# Substitutions in a minibinder against a DUF488 protein

A tryptophan sat in a loop of the target, with an arginine two places away on either side. This loop and a nearby helix formed much of the binding site on the DUF488 domain-containing protein from Gilvimarinus.

Target sequence: MKPVVAIKRLYDNASPQDGMRILVDRLWPRERKREDLNIDDWQQHAAPSNGLRQCWLRGELTPEAFSHAYRNELNNNPDNLTLLLRHARNGRLTLLSANRDPNQSPLPILRQYLLDTLAEEDRHCQSEPSSPICYGQAAKTKP

Starting minibinder, 71 residues: EFLDYEKMSREEVEDVLENIIGPDLEYVLKLAAKDPPSDFERGEIILYGDNVSIGLEIAAKRLRKIENGEN

Computed backbone of the complex, before any changes:
Amino acid sequence: MKPVVAIKRLYDNASPQDGMRILVDRLWPRERKREDLNIDDWQQHAAPSNGLRQCWLRGELTPEAFSHAYRNELNNNPDNLTLLLRHARNGRLTLLSANRDPNQSPLPILRQYLLDTLAEEDRHCQSEPSSPICYGQAAKTKP
Amino acid sequence: EFLDYEKMSREEVEDVLENIIGPDLEYVLKLAAKDPPSDFERGEIILYGDNVSIGLEIAAKRLRKIENGEN
């Protein structure tokens, strides 16, 4: 089954089709209690670092340069993504941001990074079925 | 938020000031008034403070360019 990774605004209505609802912003939403947000978790460290966020806010980076730098942060800190990859593999994952337009946030970059990572894991499992990376797939690799 | 300040209209800058930067500043001031803020709240003061500081700087730069007729 193809993994589903969706993007929504935190404040839009939740749907049962959302699956796991994970907030991925560096900042906690102002004055909000966790029980009032209808989220399953907050993965602060999967968001861009504060240094990268500051560079972006100052307009020091093109979108392409920001994307490259953020992907490098994700590459260098793979443990930050373990839970997100598990949720995407096991069902639906919806990434949430408090941004007024989450498609103008880092979320599209993260979404594509997660999908690319899962596809690479699937290609690896085709050639090395006994690898620990393959544990999350159904073990039906051949007739 | 991914903002292209080089292309923002006056109205877009004013919207960001009123609806993004202003509420962030109000939050920072509310937390700073605690005696004392928690460790988590101090972290929030820093992060939202960065939004306010950078946002005001960028808004002012853009408004000066508009007043100078550079866009």
């Amino acid at each position: 089954m193809k993994p589903v990774v969706a993007i929504k605004r935190l404040y839009d209505n939740a749907s049962p089709q959302d699956g796991m609802r994970i907030l991925v912003d560096r900042l906690w939403p102002r004055e909000r209690k966790r029980e009032d947000l209808n989220i399953d978790d907050w993965q602060q460290h999967a968001a861009p670092s504060n240094g990268l966020r500051q560079c972006w806010l100052r307009g020091e980076l093109t979108p392409e340069a920001f994307s490259h730098a953020y992907r490098n942060e994700l590459n260098n800190n793979p443990d930050n993504l373990t839970l997100l990859l598990r949720h995407a593999r096991n069902g639906r994952l919806t990434l949430l941001s408090a941004n007024r337009d989450p498609n103008q946030s880092p979320l599209p970059i993260l979404r594509q990074y997660l999908l690319d990572t899962l596809a690479e894991e699937d290609r690896h499992c085709q050639s090395e079925p006994s690898s620990p990376i393959c544990y999350g797939q159904a073990a039906k690799t051949k007739p | 938020e991914f903002l292209d300040y080089e292309k923002m209209s006056r109205e877009e800058v004013e919207d960001v000031l009123e609806n993004i930067i202003g509420p962030d500043l109000e939050y920072v001031l509310k937390l700073a008034a605690k005696d004392p803020p928690s460790d988590f709240e101090r972290g929030e003061i820093i992060l939202y403070g960065d939004n306010v500081s950078i946002g005001l700087e960028i808004a002012a730069k853009r408004l000066r360019k508009i007043e100078n007729g550079e866009n």

All structures and binding outcomes here came from computational prediction, and none was measured. Each variant was made from the working design, meaning the best one so far, and compared with it. Substitutions were always in the binder, and target residues are identified as such.

## Serine in place of Glu1, aspartate in place of Tyr48

Glu1, in the binder's opening loop, only grazed the target. Tyr48, on helix 2, lay against target Leu27 and Arg30 and hydrogen-bonded to the backbone of target Trp28 and Arg30. The model suggested that the pair left affinity far lower than before. No reliable pose emerged. Aspartate was probably too short to stand in for tyrosine, though the two substitutions were not separated.

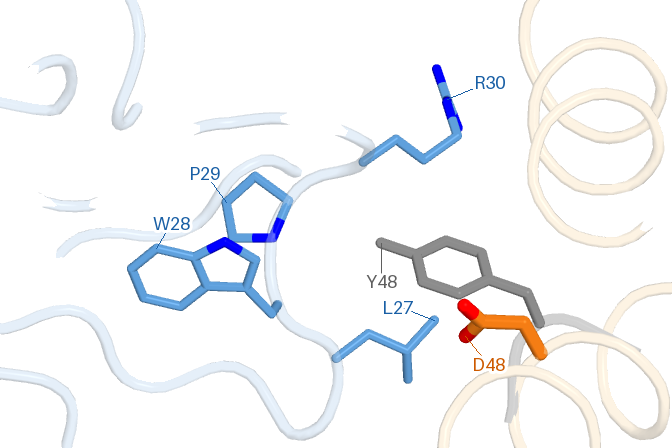
Aspartate (orange) in place of Tyr48 (gray), overlaid on the earlier pose beside target Leu27 to Arg30 (blue). Only one of the repeated predictions is pictured each time, with dashes for its possible hydrogen bonds; the text follows the consensus of the predictions, so the two can differ.

## Glutamine in place of Glu44

Glu44, on helix 2, scarcely reached target Trp28. When glutamine was introduced, predicted binding improved, and this became the working design. Gln44 rested against that tryptophan and hydrogen-bonded to its backbone, although Asp50 lost a salt bridge to target Arg53. An amide can donate a hydrogen bond where a charged carboxylate cannot, which likely explained the gain.

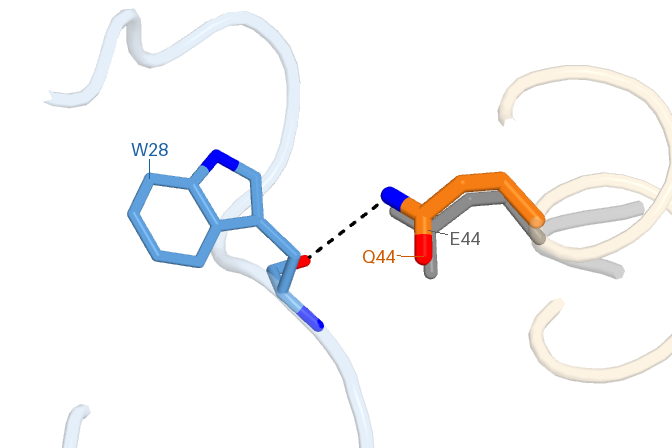
Glutamine in place of Glu44, beside target Trp28.

## Arginine in place of both Leu3 and Tyr48

Loop residue Leu3 brushed target Trp56, while Tyr48 held the target's Trp28 loop. With both arginines applied, binding was predicted to fall. Arg48 kept the packing but only the backbone bond to target Trp28, and Gln44 lost its own. Arg3 and Arg48 lay near target Arg100 and Arg30 respectively, so charge repulsion plausibly contributed.

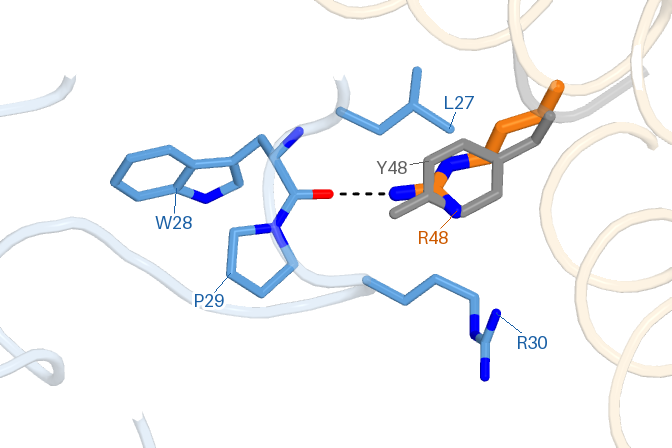
Arginine in place of Tyr48, with target Leu27, Trp28 and Arg30.

## Arginine in place of Phe2, aspartate in place of Asn51

Loop residue Phe2 nestled against target Trp56, Phe66 and Pro106, and Asn51 on helix 2 hydrogen-bonded to target Arg53. The computed verdict was neutral for binding. Arg2 retained only target Trp56, while Asp51 formed a salt bridge with target Arg53. A loss and a gain may have cancelled, or both may have mattered little.

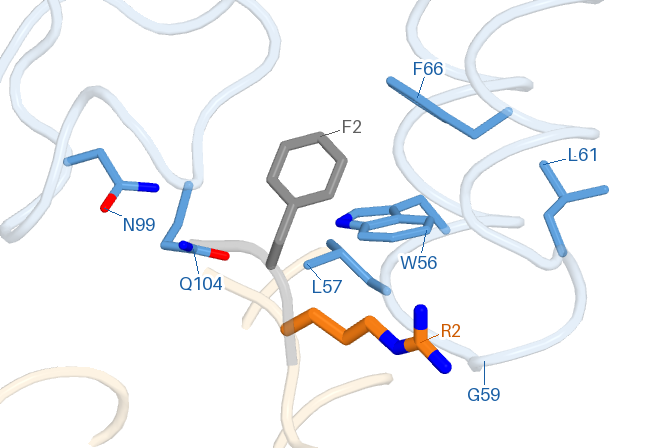
Arginine in place of Phe2, near target Trp56, Leu57 and Phe66.

## Leucine in place of Phe2, tyrosine in place of Leu47

Phe2 lay by target Trp56, and Leu47 on helix 2 touched target Leu27 and Asn50. The binder with Leu2 and Tyr47 was predicted to underperform the working design. Both kept the old partners, with Leu2 adding target Gln104 and Ser105 and Tyr47 adding target Arg26. These broader contacts did not explain the decline.

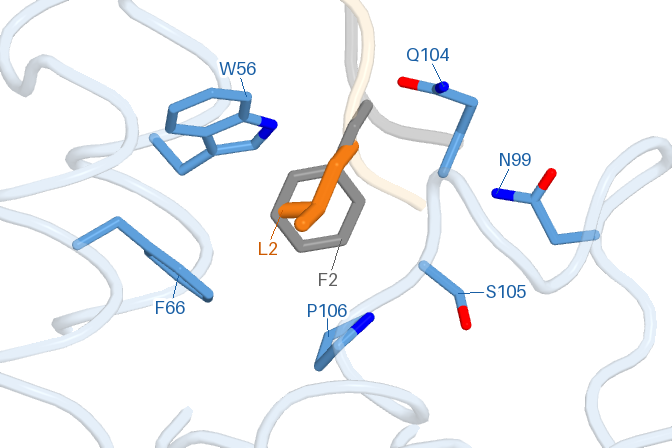
Leucine in place of Phe2, among target Trp56, Phe66 and Pro106.

## Leucine in place of Glu1, tyrosine in place of Asp15

Glu1 now hydrogen-bonded to the backbone of target Arg100, with which Asp15 on helix 1 formed a salt bridge. The model left affinity about where it was. Leu1 met target Leu57 and Tyr15 found no lasting partner, suggesting that the polar links to target Arg100 were dispensable.

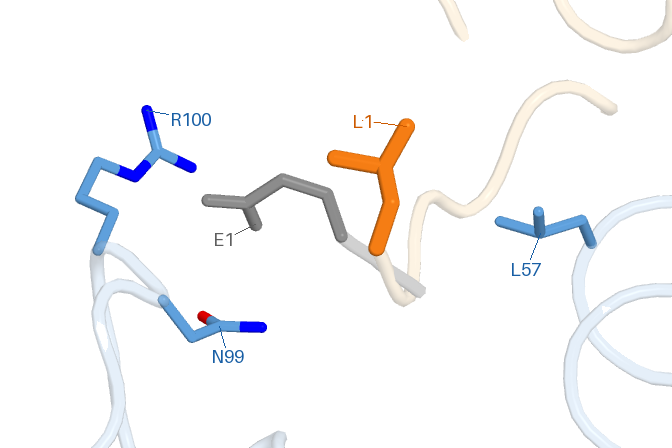
Leucine in place of Glu1, with target Leu57, Asn99 and Arg100.

## Phenylalanine in place of Tyr5, threonine in place of Asn51

Loop residue Tyr5 skimmed target Leu57, and Asn51 hydrogen-bonded to target Arg53. When both substitutions were introduced, modelled binding improved, and they were carried forward. Thr51 kept the hydrogen bond, while Phe5 made no steady contact. The contacts offered no clear reason, and neither substitution could be credited alone.

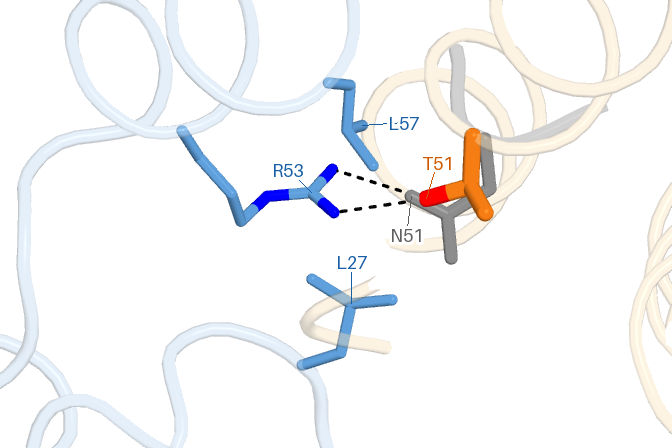
Threonine in place of Asn51, with target Leu27, Arg53 and Leu57.

## Histidine in place of Asp4, leucine in place of Tyr48

Loop residue Asp4 leaned on target Trp56, and Tyr48 bonded to the target's loop backbone. With His4 and Leu48 applied, expected binding was reduced. His4 preserved its contact, but Leu48 touched only target Leu27, and Asp50 lost hydrogen bonds to target Asn50 and Gln54. Leucine's lack of a hydroxyl and shorter reach were likely causes.

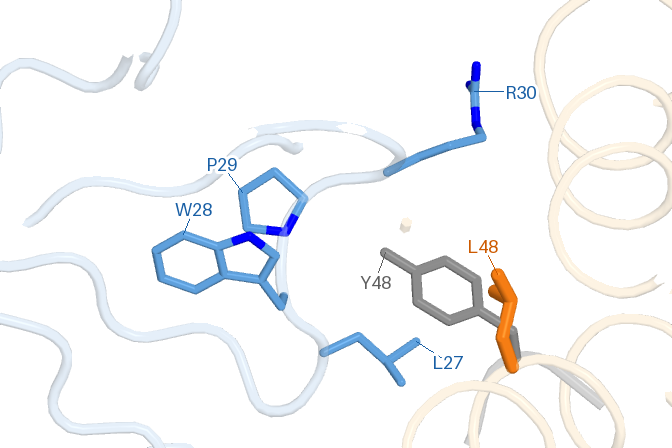
Leucine in place of Tyr48, facing target Leu27, Trp28 and Arg30.

## Glutamate in place of Tyr27, tryptophan in place of Tyr48

Tyr27, on helix 1, lay across target Arg30 and Glu31, in the loop that Tyr48 also held. The predicted effect on binding was strongly destabilizing. Trp48 kept the packing without the backbone hydrogen bonds, and Glu27 brought negative charge close to target Glu31. Both the missing bonds and the repulsion could have hurt.

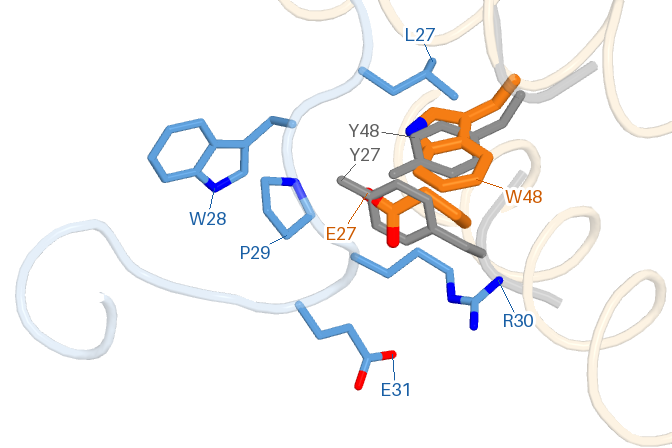
Tryptophan in place of Tyr48 and glutamate in place of Tyr27, along target Leu27 to Glu31.

## Methionine in place of Asp4, valine in place of Tyr48

Asp4 touched target Trp56, and Tyr48 spanned target Leu27 and Arg30. This variant fell far short of the working design in predicted binding. Met4 had no stable contact, and Val48 reached only target Leu27. Short and nonpolar, valine could not supply the backbone bonds, which probably contributed.

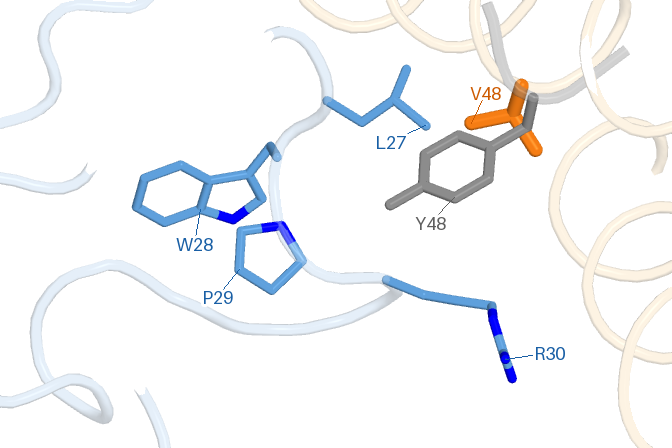
Valine in place of Tyr48, beside target Leu27, Trp28 and Arg30.

## Arginine in place of Phe2

Phe2 still sat against target Trp56, Phe66 and Pro106. The model suggested that arginine left affinity about the same. Arg2 hydrogen-bonded to the backbone of target Trp56 and Leu61 and lay along target Trp56, Leu57 and Gly59. Meanwhile Asp15 and Ile20 let go of target Arg100, and Asp50 lost its bond to target Gln54, perhaps offsetting those gains.

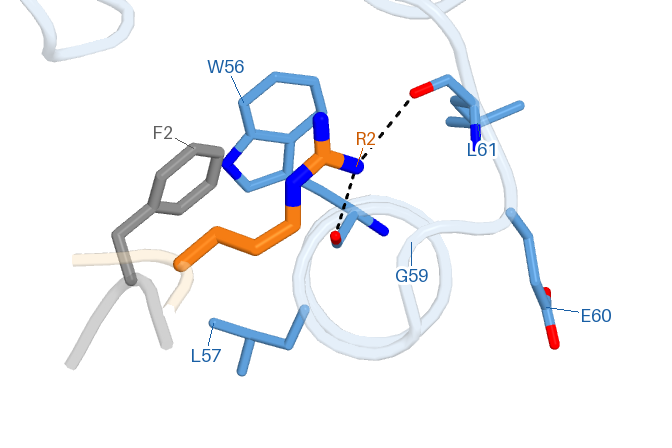
Arginine in place of Phe2 near target Trp56 and Leu61, with the old binder laid onto the new pose.

## Arginine in place of Phe2, leucine in place of Ile58

Phe2 had the same partners, and Ile58 on helix 2 rested on target Arg58. When this pair was introduced, computed binding improved, and both joined the working design. Arg2 repeated its backbone bonds, while Leu58 only grazed target Leu57 and Arg58. Since Arg2 alone had been neutral, leucine apparently made the difference in its company. The contacts did not show why, although leucine generally suits a helix better than isoleucine.

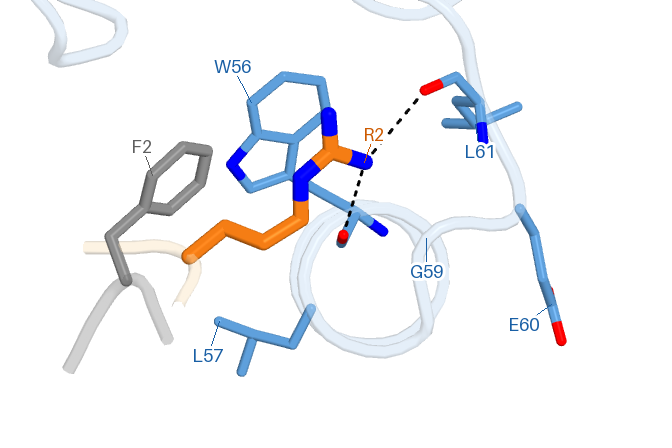
Arginine in place of Phe2 by target Trp56, Gly59 and Leu61, with the old binder overlaid on the new pose.

## Isoleucine in place of Tyr27

Tyr27 covered target Arg30 and Glu31. With isoleucine applied, predicted binding was greatly reduced. Ile27 touched the same residues, but Phe40 parted from target Trp28 and Leu47 lost its backbone hydrogen bond to target Arg53. The broad aromatic ring may have helped seat the whole binder.

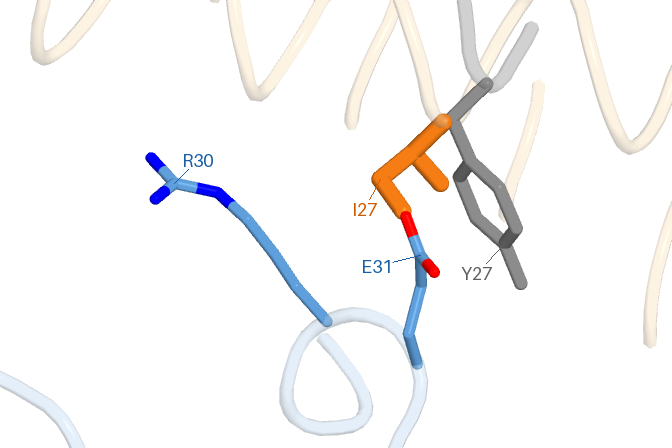
Isoleucine in place of Tyr27, with target Arg30 and Glu31.

## Leucine in place of Glu1, alanine in place of Arg2

Glu1 now touched target Asn99, and Arg2 bonded to the backbone of target Trp56 and Leu61. The modelled verdict was destabilizing for binding. Leu1 made only glancing contacts, and Ala2 merely rested on target Trp56. Leu1 had been tolerated in an earlier pair, so losing arginine's reach and hydrogen bonds seemed the likelier cause.

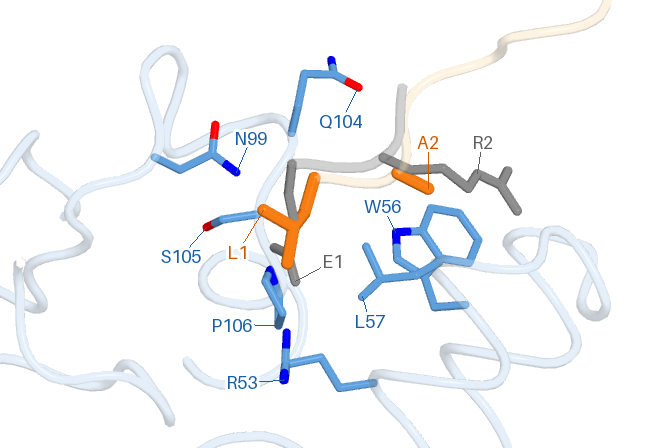
Alanine in place of Arg2 and leucine in place of Glu1, near target Trp56, Leu57 and Asn99.

## Glutamine in place of Pro23, valine in place of Glu57

Pro23 on helix 1 hardly met target Arg30, while Glu57 on helix 2 formed a salt bridge with target Arg58. The variant roughly matched the working design in predicted binding. Gln23 hydrogen-bonded to target Arg30 and Val57 had no steady partner, possibly an even trade.

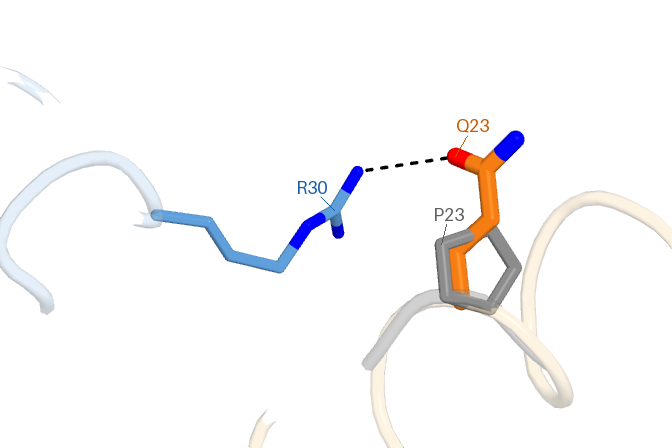
Glutamine in place of Pro23, beside target Arg30.

## Valine in place of Gln44, histidine in place of Asp50

Gln44 bonded to the backbone of target Trp28. Asp50, also on helix 2, hydrogen-bonded to target Asn50 and touched target Gln54. The model put affinity far lower than before, and gave no trustworthy pose. Valine's inability to make a side-chain hydrogen bond, or histidine's bulk, might have been responsible.

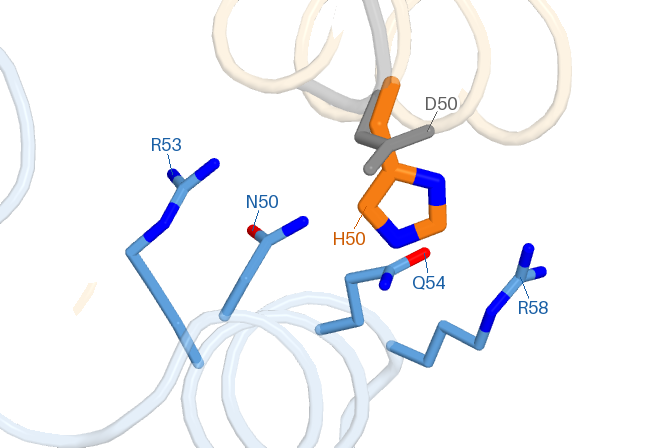
Histidine in place of Asp50, overlaid on the earlier pose near target Asn50, Arg53 and Gln54.

## Leucine in place of Tyr48, aspartate in place of Glu57

Tyr48 gripped the target's Trp28 loop, and Glu57 paired with target Arg58. When both were replaced, predicted binding weakened sharply. Leu48 again touched only target Leu27, and the shorter Asp57 made no salt bridge. That loss may have compounded the missing backbone bonds.

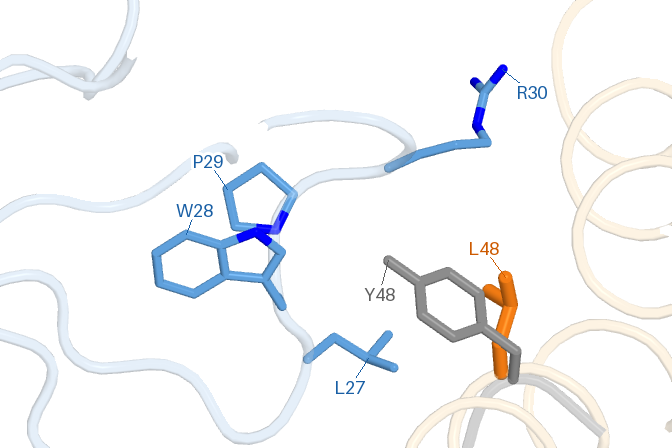
Leucine in place of Tyr48, alongside target Leu27 to Arg30.

## Isoleucine in place of Phe40

Phe40, on helix 2, lay against target Trp28 and Trp42. With isoleucine applied, expected binding was essentially maintained. Ile40 kept only target Trp42, while Gln44 gained contact with target Leu27. A smaller hydrophobic side chain apparently sufficed, though the working design kept Phe40.

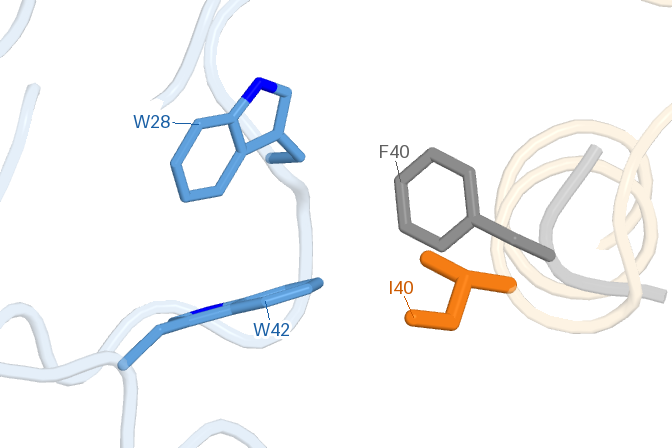
Isoleucine in place of Phe40, with target Trp28 and Trp42.

## Phenylalanine in place of Leu47, alanine in place of Asp50

Leu47 touched target Arg26, Leu27 and Asn50, and its backbone bonded to target Arg53. Asp50 hydrogen-bonded to target Asn50. The pair was computed to be strongly destabilizing for binding. Phe47 and Ala50 preserved the packing partners but lost both hydrogen bonds, suggesting that nonpolar contact alone was insufficient here.

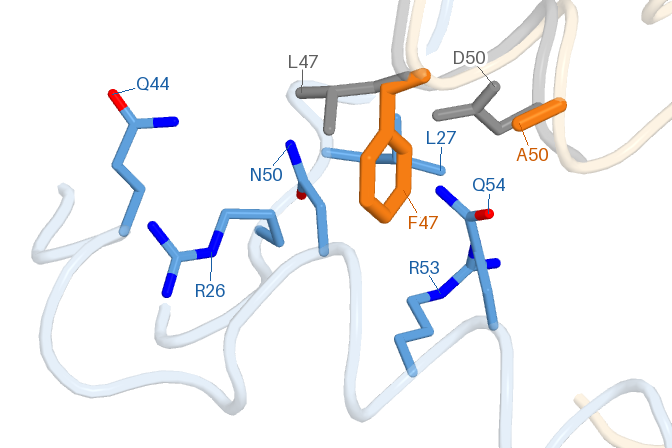
Phenylalanine in place of Leu47 and alanine in place of Asp50, near target Leu27, Asn50 and Arg53.

## The best design and what the target favored

Final sequence: ERLDFEKMSREEVEDVLENIIGPDLEYVLKLAAKDPPSDFERGQIILYGDTVSIGLELAAKRLRKIENGEN

The best design carried arginine in place of Phe2, phenylalanine in place of Tyr5, glutamine in place of Glu44, threonine in place of Asn51 and leucine in place of Ile58. It was predicted to bind far better than the start, with a confidently modelled interface.

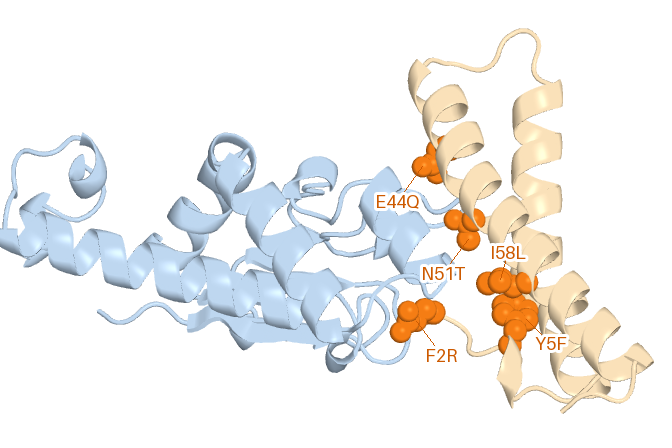
The final complex, with the target pale blue, the binder pale orange and side chains differing from the start as orange spheres.

Above all, the predictions favored side chains that both packed against the target's Trp28 loop and hydrogen-bonded to its backbone: tyrosine at binder position 48 and glutamine at 44. Every variant lacking Tyr48 fared worse, although each carried a second substitution. Tyrosine was also preferred at 27, over target Arg30 and Glu31.

Along the target's helix, the predictions favored leucine at binder position 47 and small hydrogen-bonding residues at 50 and 51, on evidence from paired substitutions. Arg2, reaching the backbone around target Trp56, was favored together with Leu58. Binder Asp24 and Lys30 complemented the charges of target Arg30 and Glu31, and Ile54 lay against the target's helix, but these three were never varied. Positions 15 and 40 appeared more tolerant.

The predictions argued against placing like charges near target Arg30 or Glu31, and against giving up the hydrogen bonds at binder positions 44, 48 and 50 for packing alone.